Client: The target is the fucolectin tachylectin-4 pentraxin-1 domain-containing protein from Petromyzon marinus, the sea lamprey; the sequence may be one domain of it.
Target sequence: IVVYGEAMQSSTAGPDHNASKAIDGTNGTNFCSGMCSATSYEWEPWFCITLDDVYTVDAVSITNRDDTEGIRLFGVHIKVGEWSNHSKNALCAGDIFVTPGQSVRFPCQSQLGRYVFIVIPGRMDSLSLCQVKLDVRAD
Starting minibinder, 87 residues: QKIIEYNPKSSENLREMLIPFVKAYAKHFKEFSERVIKVLESESDDEEDEEKLKELEKEAKKLGPPALFIIKMAKRVKRLKREEKRQ

This is the structural model for those sequences.
Amino acid sequence: IVVYGEAMQSSTAGPDHNASKAIDGTNGTNFCSGMCSATSYEWEPWFCITLDDVYTVDAVSITNRDDTEGIRLFGVHIKVGEWSNHSKNALCAGDIFVTPGQSVRFPCQSQLGRYVFIVIPGRMDSLSLCQVKLDVRAD
Amino acid sequence: QKIIEYNPKSSENLREMLIPFVKAYAKHFKEFSERVIKVLESESDDEEDEEKLKELEKEAKKLGPPALFIIKMAKRVKRLKREEKRQ
Repeated sequence: IVVYGEAMQSSTAGPDHNASKAIDGTNGTNFCSGMCSATSYEWEPWFCITLDDVYTVDAVSITNRDDTEGIRLFGVHIKVGEWSNHSKNALCAGDIFVTPGQSVRFPCQSQLGRYVFIVIPGRMDSLSLCQVKLDVRAD
Repeated sequence: QKIIEYNPKSSENLREMLIPFVKAYAKHFKEFSERVIKVLESESDDEEDEEKLKELEKEAKKLGPPALFIIKMAKRVKRLKREEKRQ
């Protein structure tokens, strides 16, 4: 099913790495070619897809950059809910990781949400995502 | 590009996901990573593996967050394996 969403992130490392790069429908993993989103190096960086309505979220798939910096994508939480503050939303999958260059599908618990967050909790880091895809159902 | 299905309750799924991640980390810290991979490739969950992970955890504290995460996940693989044996 086709669903409209907009991407935001906590900060943007540069003009070629804005949040929309993670939802542009490509499966590219080349960071230097501008295929991926990236936040600045900061405390607890986050990425968020805001959907046009509330949906049941069955899974979130993440594709990671294929270079040495891709090792940063660990200890990540995927949160789904109706709050624009991710700390109030339910956990789809916690403490996850994605190997550089790989795509992983993370099943959720059929949580209802308008917001899908990907967060690095509890440290300074940069969050980079080359593709985020959602498996959703109308509520 | 092939997509991997995550299953947080399967020791085999987590082990198969984690080994490539540790190999990617090895580009930074080869000796540590090789020792962790040997523990993960061992399909045992015995006392020897737990002692090796305790030693590696001490080293991981010096190496920083990615190494600590790797040890946390390796311990989880062994815990899940033990739980699977009891079922």
Structures and binding outcomes here are all computed; none has been measured. The first candidate is F21V. On the binder's first helix, F21 packs against the target's I71, F74, F97 and V98, and its backbone hydrogen-bonds to T99. How would you characterise the binding outcome?

Consultant: Impaired binding is predicted, by a wide margin, so the template stays as it is. V21 reaches only F97 and T99, and its backbone bond to T99 is gone, though M17's backbone now makes one. L14 loses F97 and A24 loses P100. Probably valine is too small to fill the space the aromatic ring occupied.

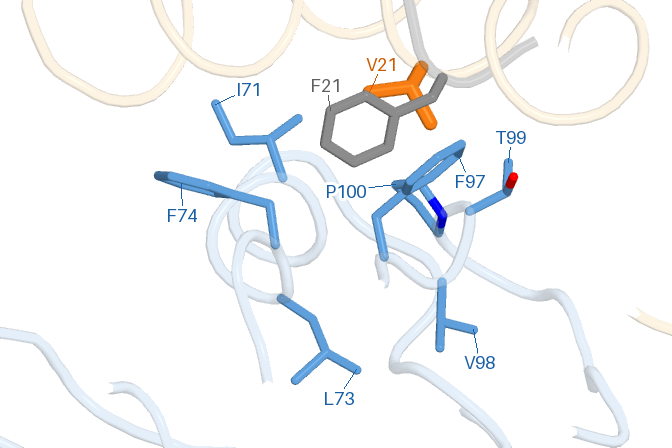
F21V in close-up, with the old side chain in gray, the new one in orange and the target's I71, L73, F74, F97, V98, T99 and P100 in blue. Each close-up shows one of several predicted models, with close polar atoms joined by dashes; the text counts only contacts that most of the models share.

Client: Next is F21M/F69Q. F21 has the contacts just described; F69, on helix 4, packs against the target's F74, G75, D95 and F97. Is this variant a stronger binder than the template, or a weaker one?

Consultant: A much weaker one, by prediction, and the template is unchanged. The model finds no dependable placement for either new residue, so there are no new contacts to read. Both changes remove an aromatic ring from a greasy patch, which may be the trouble, but the pair doesn't show how much each contributes.

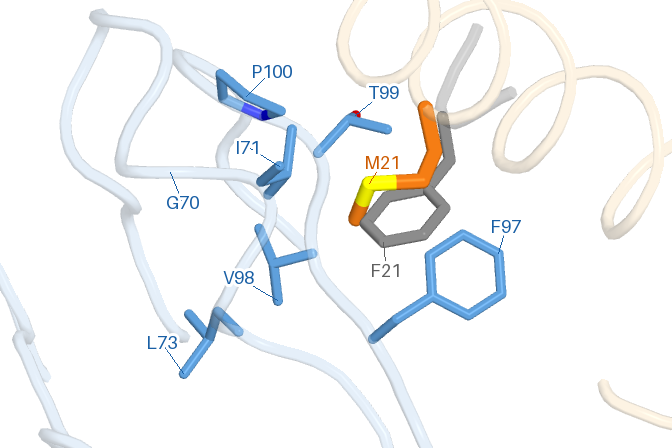
Close-up of the F21M change, with the target's G70, I71, L73, F97, V98, T99 and P100.

Client: Now E5T. E5 sits in the binder's N-terminal loop, where it packs on the target's R105 and forms a salt bridge with it. Does the variant bind more tightly than the template does?

Consultant: Just as tightly, according to the prediction, so the template keeps E5. T5 gives up R105 and touches P107 instead. Nearby, I4 loses V104 and Y6 loses P107. Since the outcome barely moves, the salt bridge seems to contribute little overall.

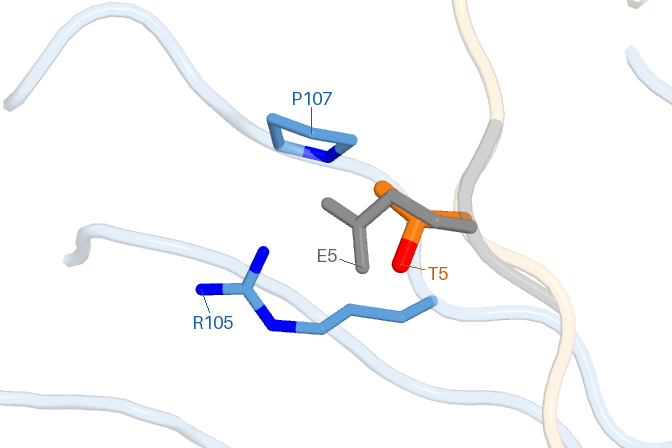
Close-up of E5T beside the target's R105 and P107.

Client: The next candidate is L14K/F21L. L14, on helix 1, packs on the target's F97, and F21 is still the residue bridging I71, F74, F97 and V98. What happens to affinity when both changes go in?

Consultant: Predicted affinity falls sharply, and neither change is kept. The model has no trustworthy pose for K14 or L21. Lysine puts a charge where a greasy side chain met an aromatic one, and leucine lacks phenylalanine's ring. Either could be harmful, and the pair can't separate them.

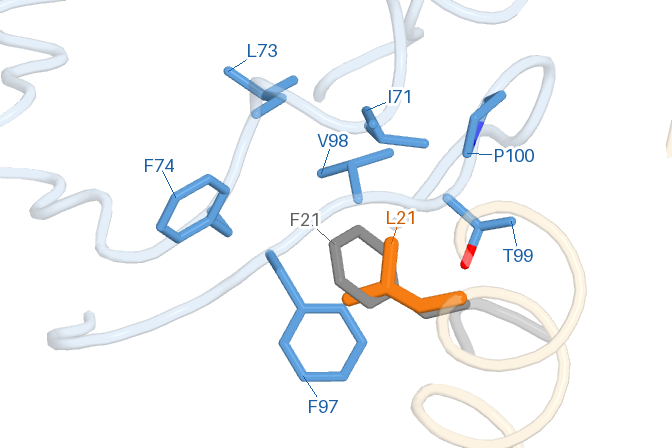
Close-up of the F21L change, with the target's I71, L73, F74, F97, V98, T99 and P100.

Client: Take position 14 alone, then, with L14P. The leucine's one listed contact is the target's F97. What outcome would you anticipate?

Consultant: A steep decline is what the model predicts, and L14 stays in the template. P14 has no reliable pose, so its contacts can't be described. Proline commonly disrupts helices, and this position lies within helix 1, so the damage may reach beyond the lost leucine.

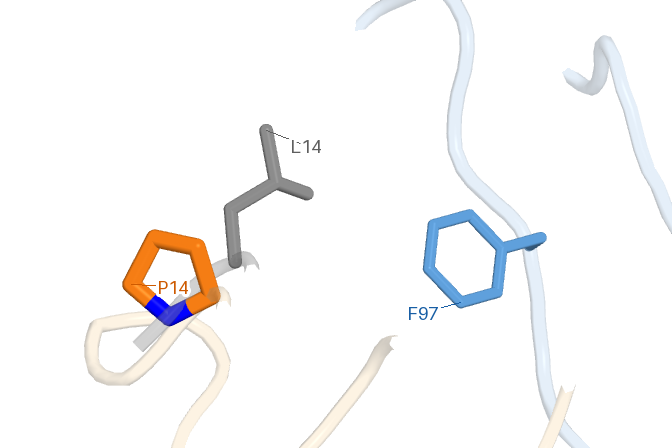
Close-up of L14P facing the target's F97.

Client: Y6A/E43D comes next. Y6, in the N-terminal loop, packs on the target's I96, F106 and P107 and pairs backbone to backbone with R105. E43, in another loop, has no steady target contact. Does this do anything to binding?

Consultant: Yes, it is predicted to strengthen it, and both changes enter the template. A6 keeps the backbone pairing with R105 and still packs on F106, but I96 and P107 are lost, and M17 no longer touches V104. D43 is as free of the target as E43 was. Fewer contacts don't explain a gain, and the two changes weren't separated.

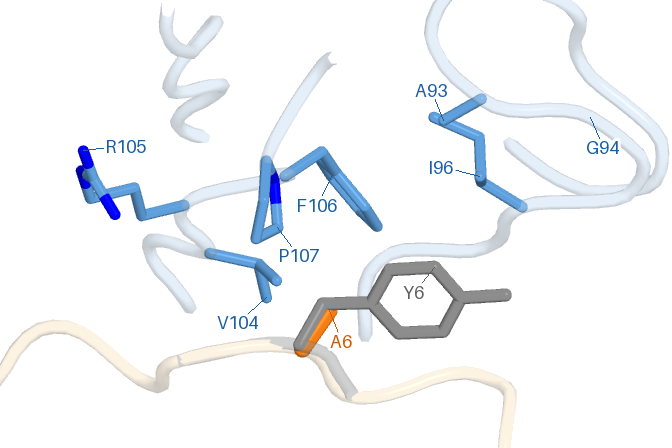
Close-up of the Y6A change, with the target's A93, G94, I96, V104, R105, F106 and P107.

Client: With A6 now in the template, consider A6T. The alanine has its backbone pairing with the target's R105 and a contact with F106. How would you characterise the outcome?

Consultant: Impaired binding is predicted, so A6 remains. T6 retains both contacts, and its side chain adds a hydrogen bond to the backbone of R105. On paper that looks like a gain, so the contacts don't account for the loss. An extra hydrogen bond is no guarantee of a better predicted binder.

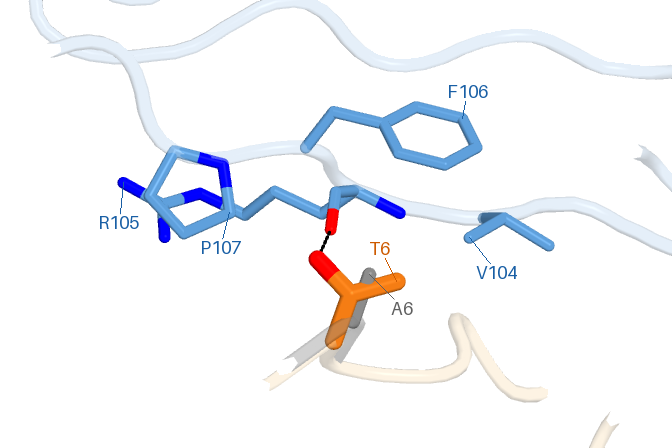
Close-up of A6T, with the target's V104, R105, F106 and P107.

Client: Then K2D/F21W. K2, near the start of the loop, only grazes the target's Q102 and S103. F21 still packs on I71, F74, F97 and V98, with its backbone bonded to T99. Stronger than the template, or weaker?

Consultant: Weaker, the model predicts, and the template is unchanged. W21 holds on to I71, F74, F97 and the backbone bond to T99, and packs on T99 as well, but it loses V98. D2 merely brushes S103, while M17 gains V104. Tryptophan's extra bulk may fit less well, though the charge reversal at position 2 could also play a part.

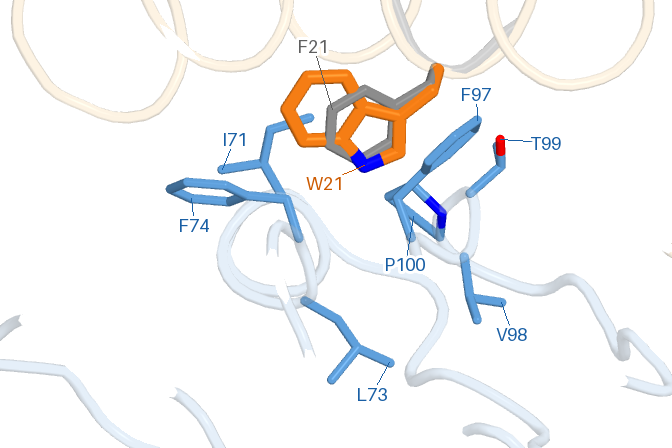
Close-up of the F21W change, with the target's I71, L73, F74, F97, V98, T99 and P100.

Client: Back to position 5, with E5L. In the current template E5 still packs on the target's R105 and forms the salt bridge. Does leucine bind more tightly?

Consultant: Yes, more tightly by prediction, and L5 joins the template. The salt bridge disappears, but L5 still packs on R105. A greasy side chain that gives up no charge pairing of its own may simply be cheaper to bury here, though the contact list alone doesn't prove it.

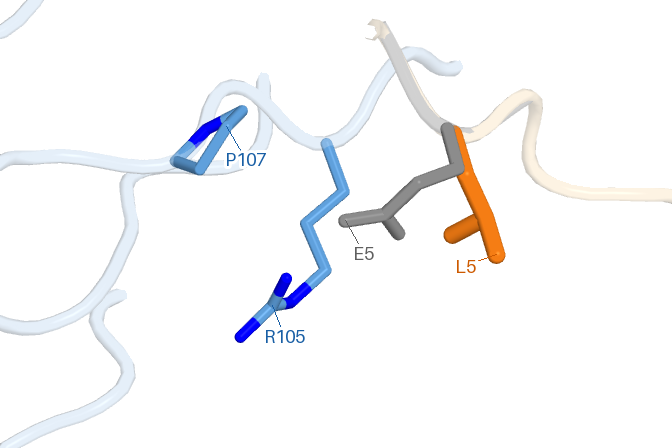
Close-up of E5L beside the target's R105 and P107.

Client: The next candidate is P8G/L18K. P8, in the loop, lightly touches the target's P107, and L18, on helix 1, packs on F97. What happens to affinity?

Consultant: It is expected to fall a long way, and both original residues stay. Neither G8 nor K18 has a pose worth trusting. Placing lysine's charge against F97 is a plausible cause, but glycine also makes the loop more flexible, and the two effects can't be told apart.

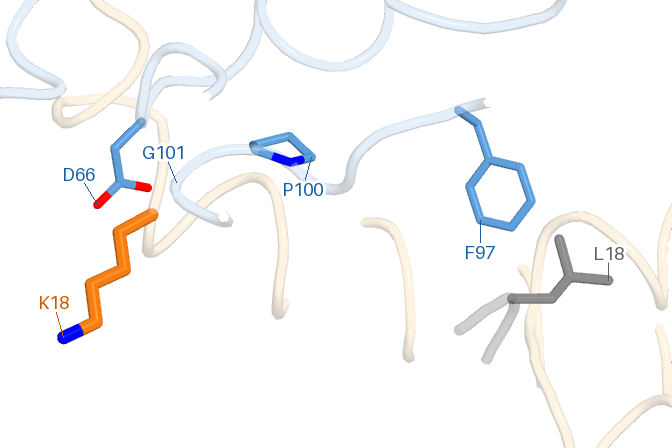
Close-up of the L18K change, laid onto the earlier design's pose, with the target's D66, F97, P100 and G101.

Client: Now F21D, by itself. In this template F21 packs on the target's I71, F74 and F97, and its backbone bonds to T99. What would you anticipate?

Consultant: A severe decline in predicted binding, so F21 stays. The model offers no confident position for D21. The likely reason is that a small, negatively charged side chain is a poor substitute for an aromatic ring among greasy target residues.

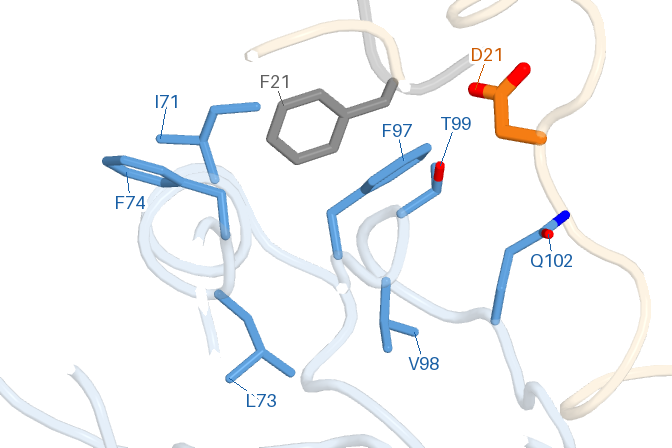
Close-up of F21D, laid onto the earlier design's pose, with the target's I71, L73, F74, F97, V98, T99 and Q102.

Client: F69M tests the other phenylalanine alone. F69, on helix 4, packs on the target's F74, G75, D95 and F97. Does the change do anything to binding?

Consultant: Yes, it is predicted to weaken it greatly, and F69 is retained. M69 still meets F74 and F97 but loses G75 and D95; M73 picks up a contact with D95. Methionine is greasy too, so the missing aromatic ring is the likelier problem.

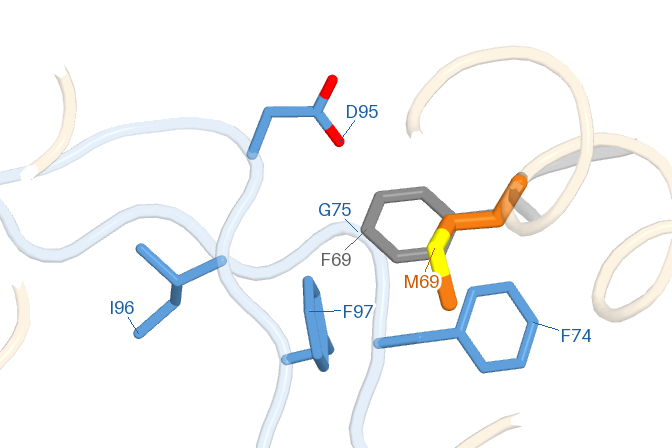
Close-up of F69M, with the target's F74, G75, D95, I96 and F97.

Client: I4T returns to the N-terminal loop. I4 packs on the target's Q102 and V104, and its backbone pairs with S103 and R105. How would you characterise the outcome?

Consultant: Strongly impaired binding is predicted, and I4 stays. T4 keeps the backbone pairing and the V104 contact, losing only Q102. Threonine is smaller and more polar than isoleucine, which probably suits this greasy contact less well. Backbone pairing alone doesn't seem to be enough.

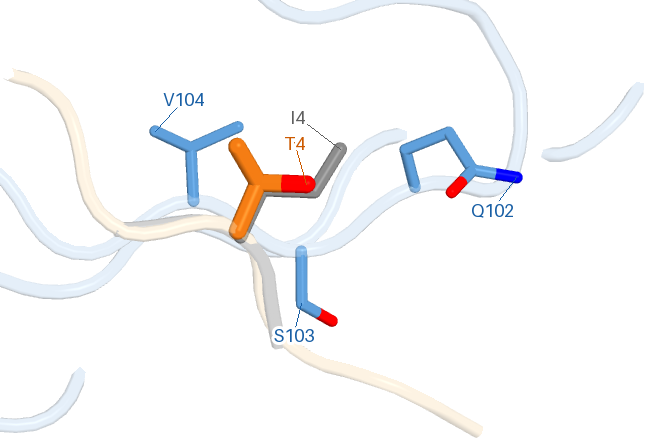
Close-up of I4T, with the target's Q102, S103 and V104.

Client: Next, H28Y. H28 lies further along helix 1 and makes only slight contact with the target's T68 and I71. Is the variant a stronger binder than the template, or a weaker one?

Consultant: A stronger one, by prediction, and Y28 enters the template. Its side chain hydrogen-bonds to the backbone of T68 and packs on both T68 and I71. Tyrosine offers a large aromatic surface and a polar hydroxyl, which plausibly turns a glancing contact into a real one.

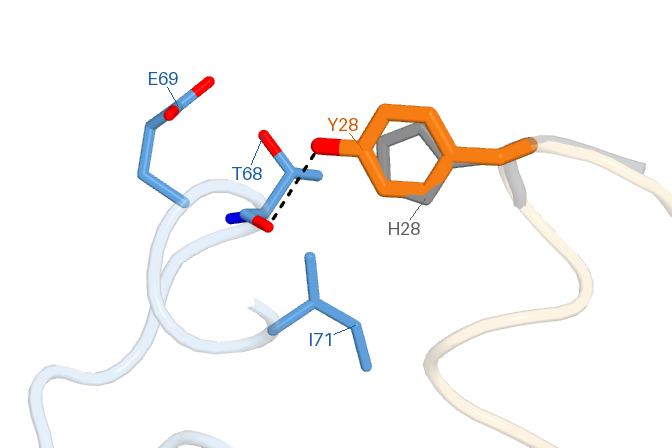
Close-up of H28Y, with the target's T68, E69 and I71.

Client: Then I4K/M17Q. I4 packs on the target's Q102 and V104 with its backbone pairing intact, and M17, on helix 1, packs on F97. Does the variant bind more tightly than the template?

Consultant: No, far less tightly, on the model's account, and neither change is kept. K4 preserves the backbone pairing and Q102 but loses V104; Q17 still packs on F97. Both swaps bring polarity to greasy positions, a likely handicap, though the share of each is unknown.

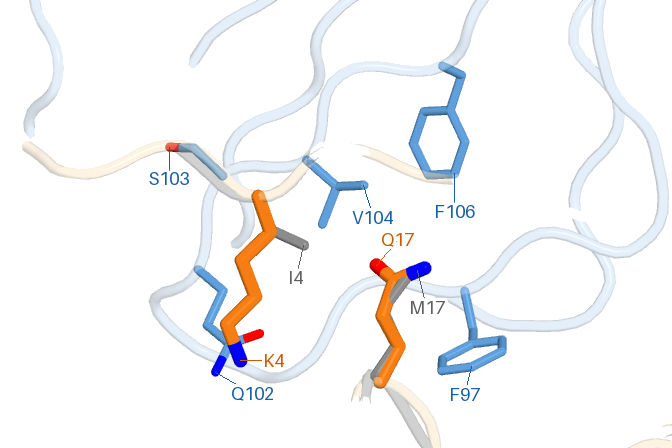
Close-up of I4K and M17Q, with the target's F97, Q102, S103, V104 and F106.

Client: Consider Y28E on the current template. Y28 has its side-chain bond to the backbone of the target's T68, plus packing on T68 and I71. What happens to affinity?

Consultant: Predicted affinity falls, so Y28 remains. E28 has no lasting contact with the target at all. Glutamate has neither the aromatic ring nor the greasy surface to replace what tyrosine provided.

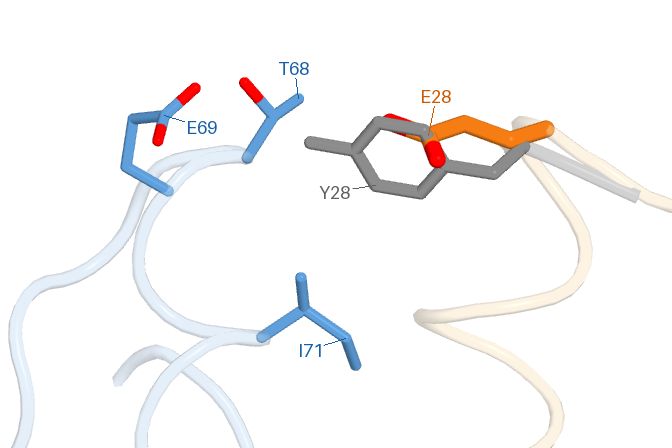
Close-up of Y28E, with the target's T68, E69 and I71.

Client: And K2I/I4V? K2 just grazes the target's S103, while I4 packs on Q102 and V104 and pairs through its backbone with S103 and R105. What outcome would you anticipate?

Consultant: Essentially no change in predicted binding, and the template keeps K2 and I4. I2 grazes S103 as lysine did, and V4 reproduces every contact of I4. Valine is also greasy and branched, so it probably does much the same job.

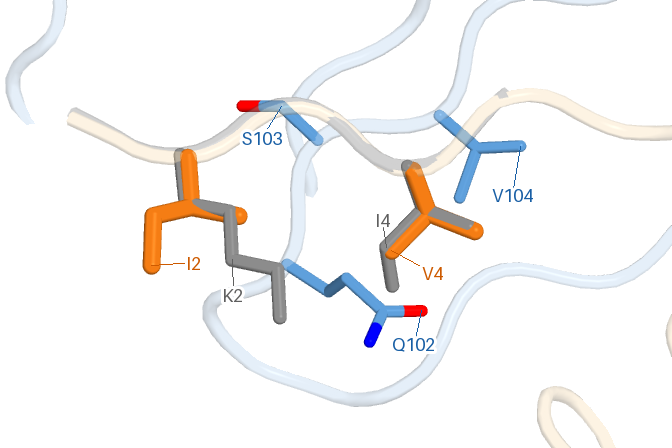
Close-up of I4V and K2I, with the target's Q102, S103 and V104.

Client: Which design stands as the best overall, and how does it compare with the start?

Consultant: The template carrying Y6A, E43D, E5L and H28Y, which is predicted to bind far better than the starting design.
Final design: QKIILANPKSSENLREMLIPFVKAYAKYFKEFSERVIKVLESDSDDEEDEEKLKELEKEAKKLGPPALFIIKMAKRVKRLKREEKRQ

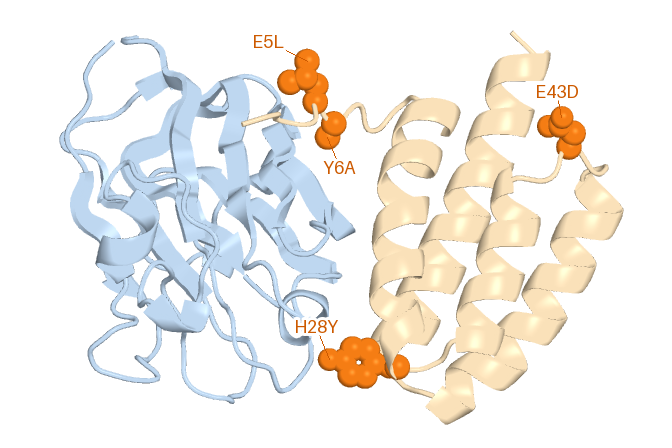
The whole final complex, with the target in pale blue, the binder in pale orange and the side chains that differ from the start as orange spheres.

Client: So what does this target want from a binder?

Consultant: The predictions favor a greasy core around the target's F97 and F74. Phenylalanine is the best residue tried at 21 and 69: valine or aspartate at 21, and methionine at 69, are each heavily penalised alone. The other swaps at 21, including tryptophan, also lost, but only in pairs. Leucine suits 14, where proline alone is very costly. M17 and L18 pack on F97 too, and are best left greasy, though their polar replacements were only tried alongside other changes.

In the N-terminal loop, backbone pairing with S103 and R105 needs a greasy branched side chain at 4: isoleucine, or apparently valine, but not threonine. Position 5 favors leucine and can do without its salt bridge. Position 6 favors small alanine over threonine, while its advantage over tyrosine was seen only together with E43D. At 28, tyrosine is favored for its reach to T68 and I71, and glutamate loses that.

K72 and R76, on helix 4, form salt bridges with the target's D95. They were never varied, so keeping them basic is sensible but untested. Above all, avoid putting charge into the greasy core, proline into helix 1, or a smaller or non-aromatic residue in place of either key phenylalanine.